# An antibody Fv against a luxR-type helix-turn-helix protein

The binder covers a surface made of two helical stretches and their adjoining loops, where hydrophobic side chains mix with acidic ones and exposed backbone. The target is an HTH luxR-type domain-containing protein from leotiomyceta, possibly just one domain of it.

Target sequence: MAPHDSATRAQVVALKVFGASNEDIEQQTGIKARTVNSIYDRAIQRGFNPYAEHPIVYNIHVEDAPRSGRP

Starting Fv: VH: EVQLVESGGGLVQPGRSLRLSCAASGFTVSNKNLHWARQVPGKGLEWVSGISSVGGRTEYADSVKGRFAMSRDNAKNSLYLEMNSLRTEDTALYYCAKTISSTGNKPNYGIKVWGQGTTVTVSS VL: DIQMTQSPSSLSASVGDRVTITCRASQSVVPLLSWYQQKPGKAPKLLINSANTRQSGVPPWFSGSGSGTDFTLTISSLQPEDFATYYCQQSYDHKLTFGQGTKVEIK

Co-folded model of the target and the binder:
Amino acid sequence: MAPHDSATRAQVVALKVFGASNEDIEQQTGIKARTVNSIYDRAIQRGFNPYAEHPIVYNIHVEDAPRSGRP
Amino acid sequence: EVQLVESGGGLVQPGRSLRLSCAASGFTVSNKNLHWARQVPGKGLEWVSGISSVGGRTEYADSVKGRFAMSRDNAKNSLYLEMNSLRTEDTALYYCAKTISSTGNKPNYGIKVWGQGTTVTVSS
Amino acid sequence: DIQMTQSPSSLSASVGDRVTITCRASQSVVPLLSWYQQKPGKAPKLLINSANTRQSGVPPWFSGSGSGTDFTLTISSLQPEDFATYYCQQSYDHKLTFGQGTKVEIK
């Protein structure tokens, strides 16, 4: 069970792509700096593109577990 | 179609300044991921600086940080690299560069479009 | 900063040879790794992005593999037009660090 909301994980991803430090993200969200990296890396692995012209975080990038049968 | 054209290179003395320009055509520079890279003849490629699609975030290689400043001018559809306190090791062919623009399930970020480059020579 | 180390720095090969080039990052770059080909007097050409995604128009004898810190470019059957210098490049931290390059020469 994730200790934080998927919306908060989306906030982490957005703040990372705008260049916030892990320490500032921890201060804002309460999520440990090491977990910030894990959230961001997992989003990228799930298809988040931090270098898109308009980088958008979708539910698939940050949800708690992959759904069975999801493409 | 999509093109990048660098200008402003030349011969300068160490400690002086130079401003490179990169004129873009076939796309608008606003909200794009754009970069400067350089290459000493017979040597490898070196990334110099980048400006992000997101919030105008700029990043610099450690070798140039504090001396170079990258910017874009949306009205002139151009990029600039202001190079201050130039050193002999800054001598290189300087490229302006644009990444792939893509969306989808895979992160996709490589440099697709390069200019022809402009030469900067820093010597006494 | 993330360091990118390519190996070997040069190699000699014959047409038809299988060539492998490795790239190691000093920390995980997830799969945000690209490969480039550069011929003398030309700008680099993007071959592979996201570690294993071949770009449009790139011949099928090029392939990429790896994730995290260790990546490989494979040329399964070297062609005459493939004698060039090859670079890896990470993009994880918004600083597009290149490896030192691998020069592939005619044996």

Every structure and outcome here is computed, so the verdicts reflect predicted interfaces and not measured affinities. Binder residues are marked HC (heavy chain) or LC (light chain), and unmarked residues belong to the target. Numbering runs sequentially along each chain, without an antibody numbering scheme. Each candidate is built on and compared with the current lead, initially the starting Fv.

## The Tyr51 loop and the Ile44 helix

What does HC N33K do in CDR-H1, where the asparagine hydrogen-bonds to the backbone of Tyr51?

Result: The candidate ranks far lower and cannot be placed reliably on the target. Lysine is probably too long to reproduce this short-range bond.

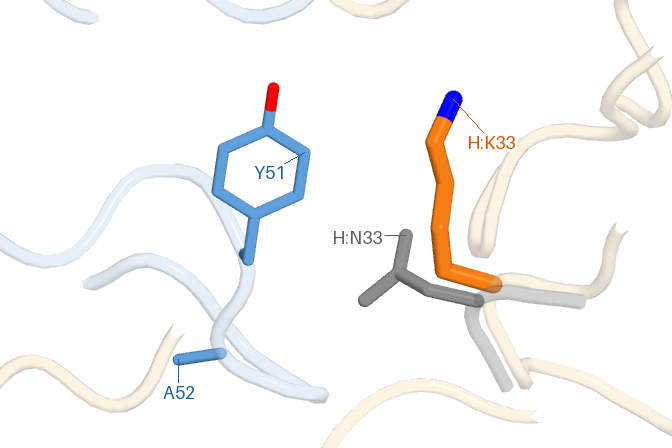
HC N33K near Tyr51 and Ala52, with the old side chain gray, the new one orange and target residues blue. Here and below, any dashes link polar atoms that lie close in one sampled model; some don't hold up in repeat predictions, and the text doesn't count them.

How do HC K106T, LC V30I and LC L32Y fare together? HC Lys106 grazes Gly47, LC Val30 rests on Asp41, Ile44 and Gln45, and LC Leu32 meets Ile44.

Result: Predicted binding is much weaker, and the pose is uncertain. Two larger side chains may crowd the helix, but no single mutation can be blamed.

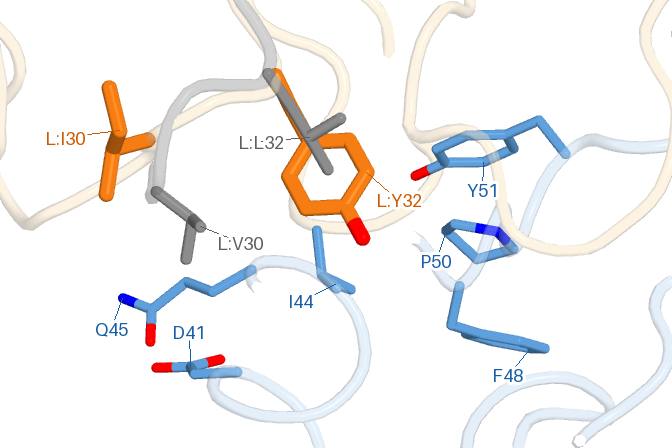
LC V30I and L32Y overlaid on the earlier pose, near Asp41, Ile44, Gln45 and Tyr51.

What follows from HC Y109K, which replaces a CDR-H3 ring lying against Tyr51?

Result: The modelled interface deteriorates sharply, leaving no dependable pose. A flexible, charged chain is presumably a poor substitute for an aromatic face.

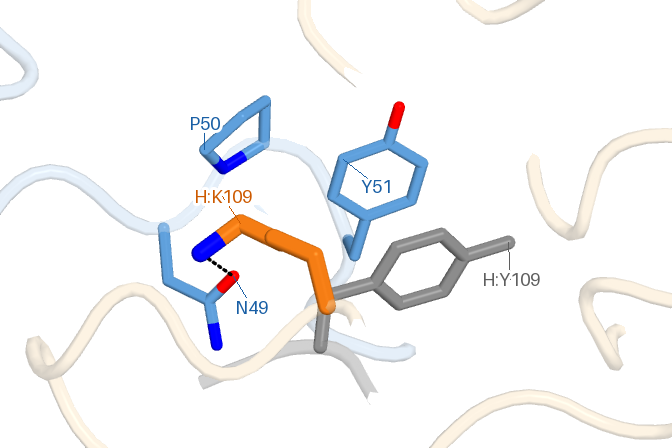
HC Y109K beside Asn49, Pro50 and Tyr51.

How does LC V30H affect the CDR-L1 contact with Asp41, Ile44 and Gln45?

Result: This is a far poorer predicted binder, with no trustworthy placement. The imidazole may be too bulky or too polar for valine's spot.

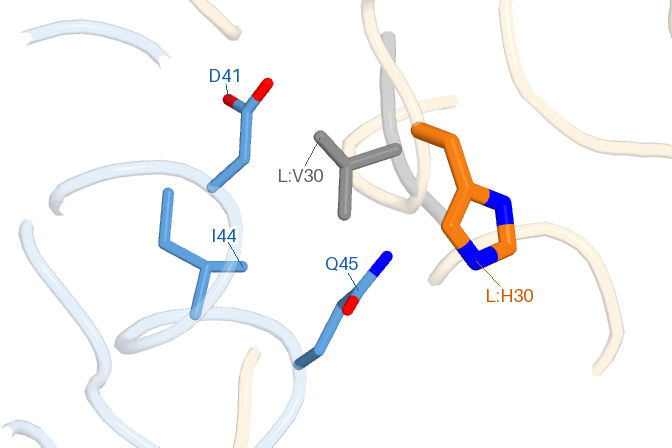
LC V30H beside Asp41, Ile44 and Gln45.

And LC V30T, which keeps valine's shape against those three residues but trades a methyl for a hydroxyl?

Result: It too ranks far lower, its pose unresolved. Since size hardly changes, the position seems to need nonpolar character, which would also explain the histidine outcome.

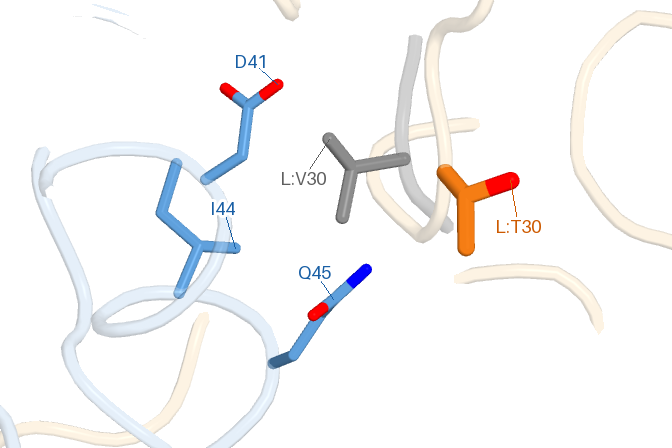
LC V30T overlaid on the earlier pose, beside Asp41, Ile44 and Gln45.

What happens with HC N33P, HC S101L and LC S91N combined? HC Asn33 bonds to the Tyr51 backbone and HC Ser101 to Glu53, while LC Ser91 touches Tyr51 and bonds to it through its own backbone.

Result: The candidate is predicted to bind much more weakly, and no credible complex emerges. Proline and leucine lack side-chain hydrogen-bonding groups, a plausible cost, though the three effects cannot be separated.

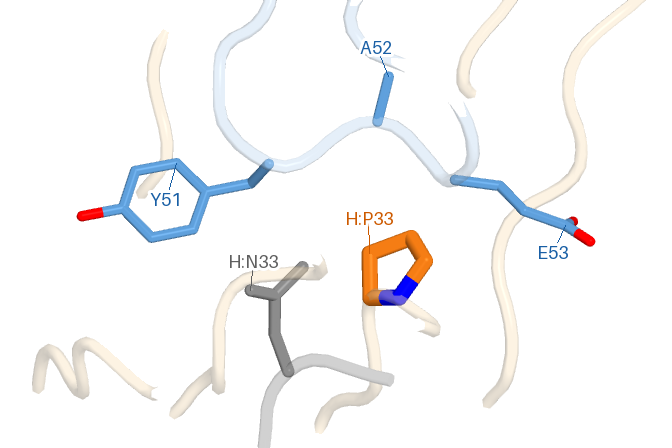
HC N33P near Tyr51, Ala52 and Glu53.

## CDR-H3 beside Gly47 and Asn49

What does HC K106V change, given that the lysine only brushes Gly47?

Result: The ranking is essentially unchanged, so the current lead stays. The backbone of HC Val106 bonds to Asn49, and HC Asn105 reaches His61. The lysine side chain appears dispensable.

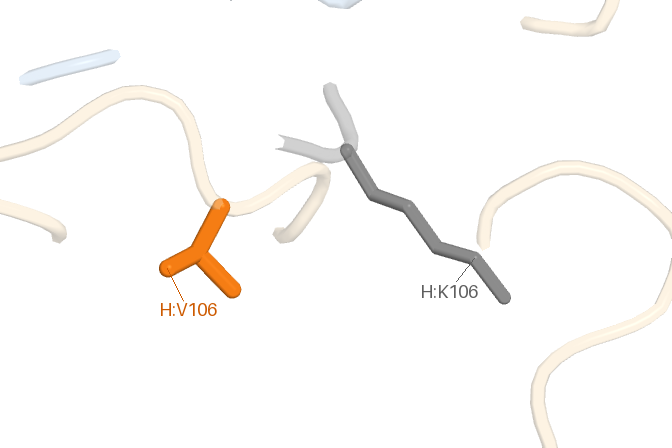
HC K106V, with the old binder overlaid on the new pose and no target residue close enough to draw.

What about HC K106H, HC P107T and LC S91R together? HC Lys106 and HC Pro107 sit at Gly47, the proline more firmly, and LC Ser91 contacts Tyr51.

Result: Predicted binding stays about level, and the mutations are not kept. HC His106 bonds to the Ile44 backbone and lies against Ile44, Gly47, Phe48 and Asn49, while HC Thr107 has no stable contact. HC Ser53 gains a bond to the Glu53 backbone. LC Arg91 retains serine's contacts, as a backbone bond can survive a change of side chain. Gains and losses may cancel.

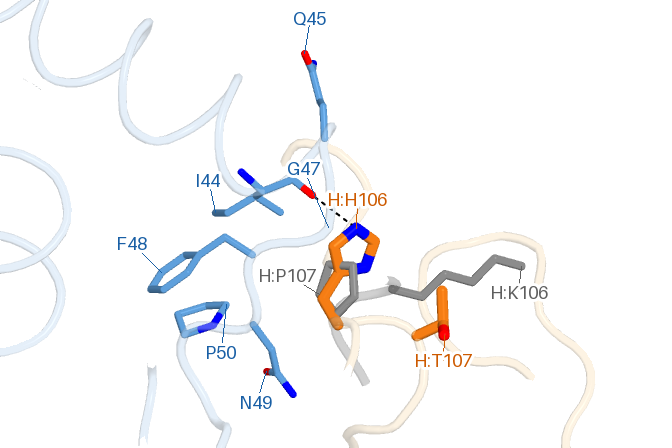
HC K106H and P107T near Ile44, Gly47, Phe48 and Asn49.

How does HC K106D fare, reversing the charge of the lysine that skims Gly47?

Result: The candidate is predicted to bind more tightly and becomes the current lead. The backbone of HC Asp106 bonds to Asn49, but valine makes that bond without benefit, so the contacts do not explain the gain. The negative charge may favor a useful loop shape.

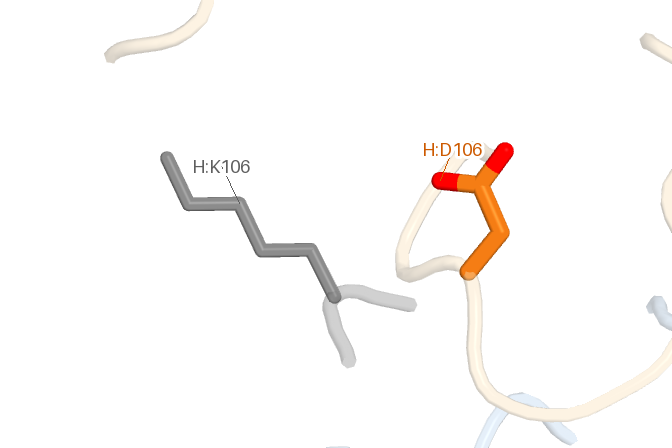
HC K106D, with the old binder overlaid on the new pose and no target residue within drawing range.

## The Phe18 patch and the light-chain contacts

What comes of combining HC G55D, LC S91N and LC Y92R? HC Gly55 lightly touches Phe18, and LC Ser91 meets Tyr51. LC Tyr92 covers Tyr40, Asp41 and Ile44 and hydrogen-bonds to Asp41.

Result: The modelled interface deteriorates badly, and the binder's position becomes unreliable. Arginine could in principle pair with Asp41, but may not replace the ring's broad packing. Either of the other mutations could also be responsible.

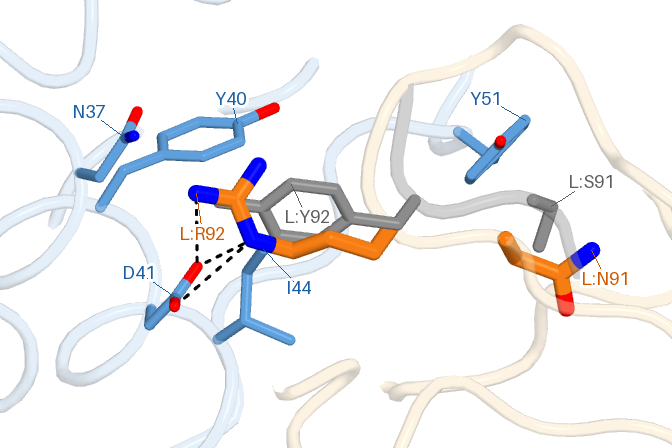
LC Y92R and S91N near Tyr40, Asp41, Ile44 and Tyr51.

What is the effect of HC R57H in CDR-H2, where arginine bonds to the backbone of Lys16 and Val17 and lies against Gly19?

Result: The candidate ranks lower. HC His57 merely grazes Phe18, probably lacking the reach and multiple donors that let arginine engage the carbonyls at this helix end.

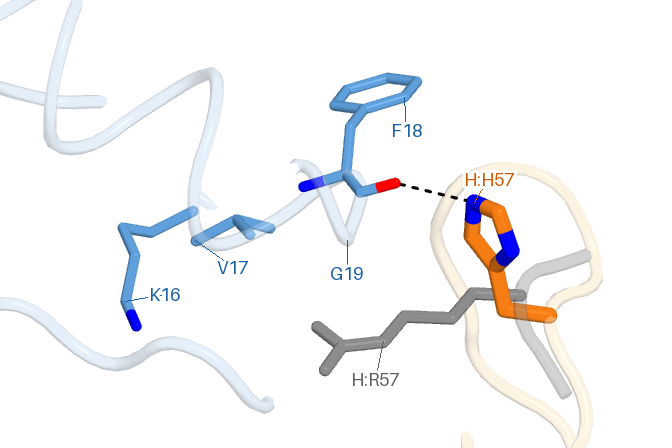
HC R57H beside Lys16, Val17, Phe18 and Gly19.

What does LC L32V do to leucine's contact with Ile44?

Result: It gives a poorer predicted binder. LC Val32 still touches Ile44, and HC Gly104 gains a backbone-to-backbone bond with Asn49. The shorter side chain may fill the space less well.

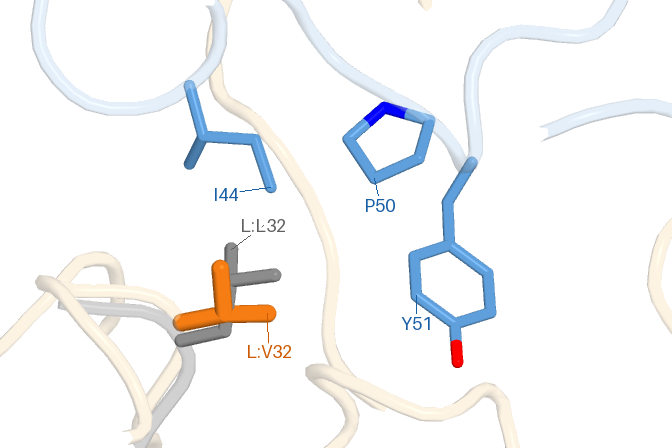
LC L32V near Ile44, Pro50 and Tyr51.

## CDR-H3 around Tyr51

How does HC Y109N compare with the tyrosine that rests on Tyr51?

Result: Predicted binding weakens. HC Asn109 still meets Tyr51 and HC Asn105 now touches Gly47, but HC Arg57 loses its bond to the Val17 backbone. Together with the lysine outcome, this suggests that the ring's broad surface matters.

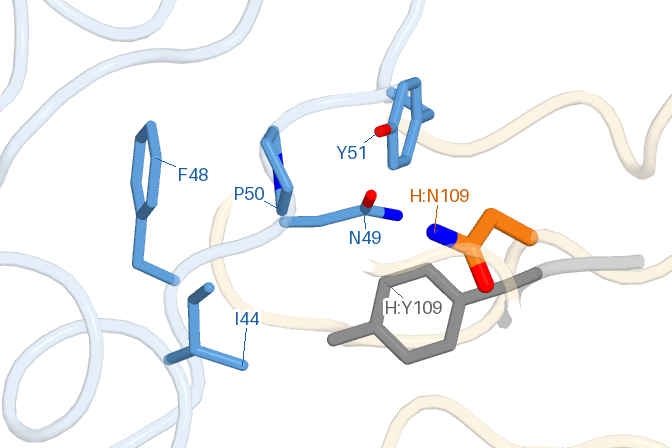
HC Y109N near Phe48, Asn49, Pro50 and Tyr51.

What does HC T99M bring to a position with no consistent target contact?

Result: The modelled interface improves greatly, making this the current lead, with HC K106D retained. HC Met99 packs against Tyr51. Its long, flexible, nonpolar side chain probably fills space that threonine cannot reach.

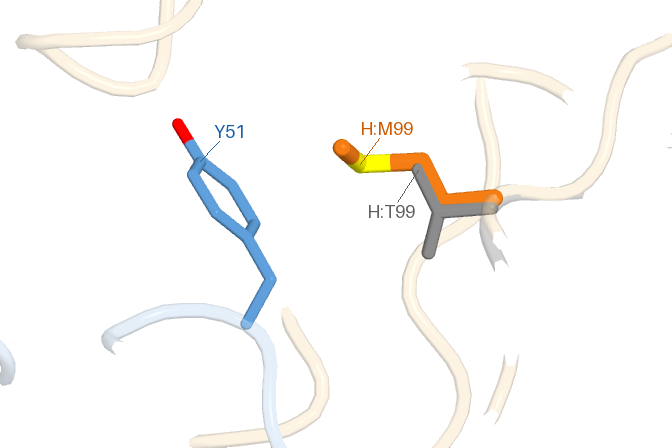
HC T99M beside Tyr51.

## CDR-L1, CDR-H2 and the interface rim

How do HC G55I, HC G104D and LC P31Y perform together? HC Gly55 brushes Phe18, HC Gly104 brushes Asn49 and Ala52, and LC Pro31 sits against Ile44.

Result: This better predicted binder becomes the current lead, carrying all three mutations. LC Tyr31 keeps the Ile44 packing and adds a bond to its backbone, while LC His94 gains packing and a bond at Pro50. HC Ile55 still only grazes Phe18, and HC Asp104 has no lasting contact. HC Ser101 and HC Ser102 lose their bonds to Glu53, and HC Asn105 leaves Tyr58. The tyrosine is a plausible contributor, but is never tested alone.

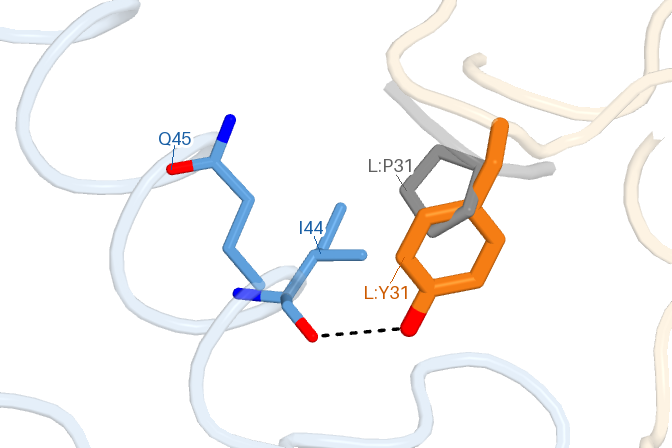
LC P31Y beside Ile44 and Gln45.

What happens with HC S53Y, where serine bonds to the Ala52 backbone and touches Glu53?

Result: The candidate ranks about the same and is not adopted. HC Tyr53 finds no steady partner, HC Lys32 loses its packing and salt bridge with Glu53, and HC Asn33 stops packing against Tyr51. New contacts may compensate: HC Val54 meets Glu53, and HC Ile55 settles on Val17 and Phe18.

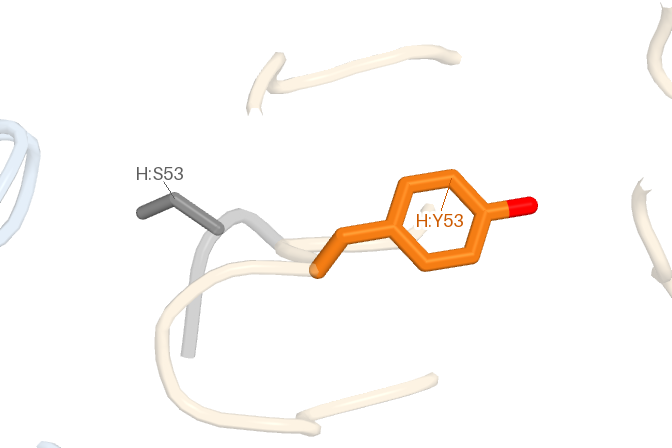
HC S53Y, with the old binder overlaid on the new pose and no target residue near enough to show.

## What the target wants from a binder

The best design carries HC G55I, T99M, G104D and K106D with LC P31Y. It ranks far above the starting Fv, and its interface is predicted with confidence.

Final Fv: VH: EVQLVESGGGLVQPGRSLRLSCAASGFTVSNKNLHWARQVPGKGLEWVSGISSVIGRTEYADSVKGRFAMSRDNAKNSLYLEMNSLRTEDTALYYCAKMISSTDNDPNYGIKVWGQGTTVTVSS VL: DIQMTQSPSSLSASVGDRVTITCRASQSVVYLLSWYQQKPGKAPKLLINSANTRQSGVPPWFSGSGSGTDFTLTISSLQPEDFATYYCQQSYDHKLTFGQGTKVEIK

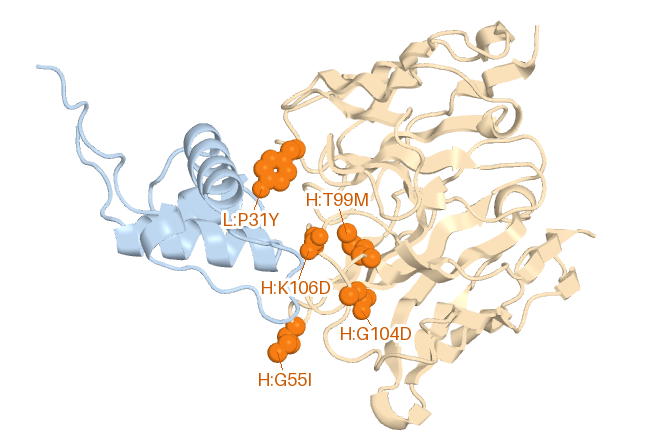
The whole final complex, with the target pale blue, the binder pale orange and side chains that differ from the start as orange spheres.

The predictions favor enclosing Tyr51, with a long nonpolar side chain at HC 99, an aromatic ring at HC 109 and asparagine at HC 33 to bond to its backbone. LC Ser91 and LC His94 add packing and hydrogen bonds there.

On the Asp41 to Gln45 stretch, they favor small, nonpolar valine at LC 30 and leucine over valine at LC 32. Tyrosines at LC 31 and LC 92 combine packing with hydrogen bonding, though neither position is tested alone. Near Val17 and Phe18, the modelled interface uses HC Val54 for packing and the long reach of HC Arg57 for backbone bonds. Aspartate is preferred at HC 106 for unclear reasons, while the bonds made by HC Ser53 and HC Ser101 appear replaceable.

The predictions argue against lysine at HC 33, polar residues at LC 30, losing the ring at HC 109, and shortening HC Arg57 or LC Leu32.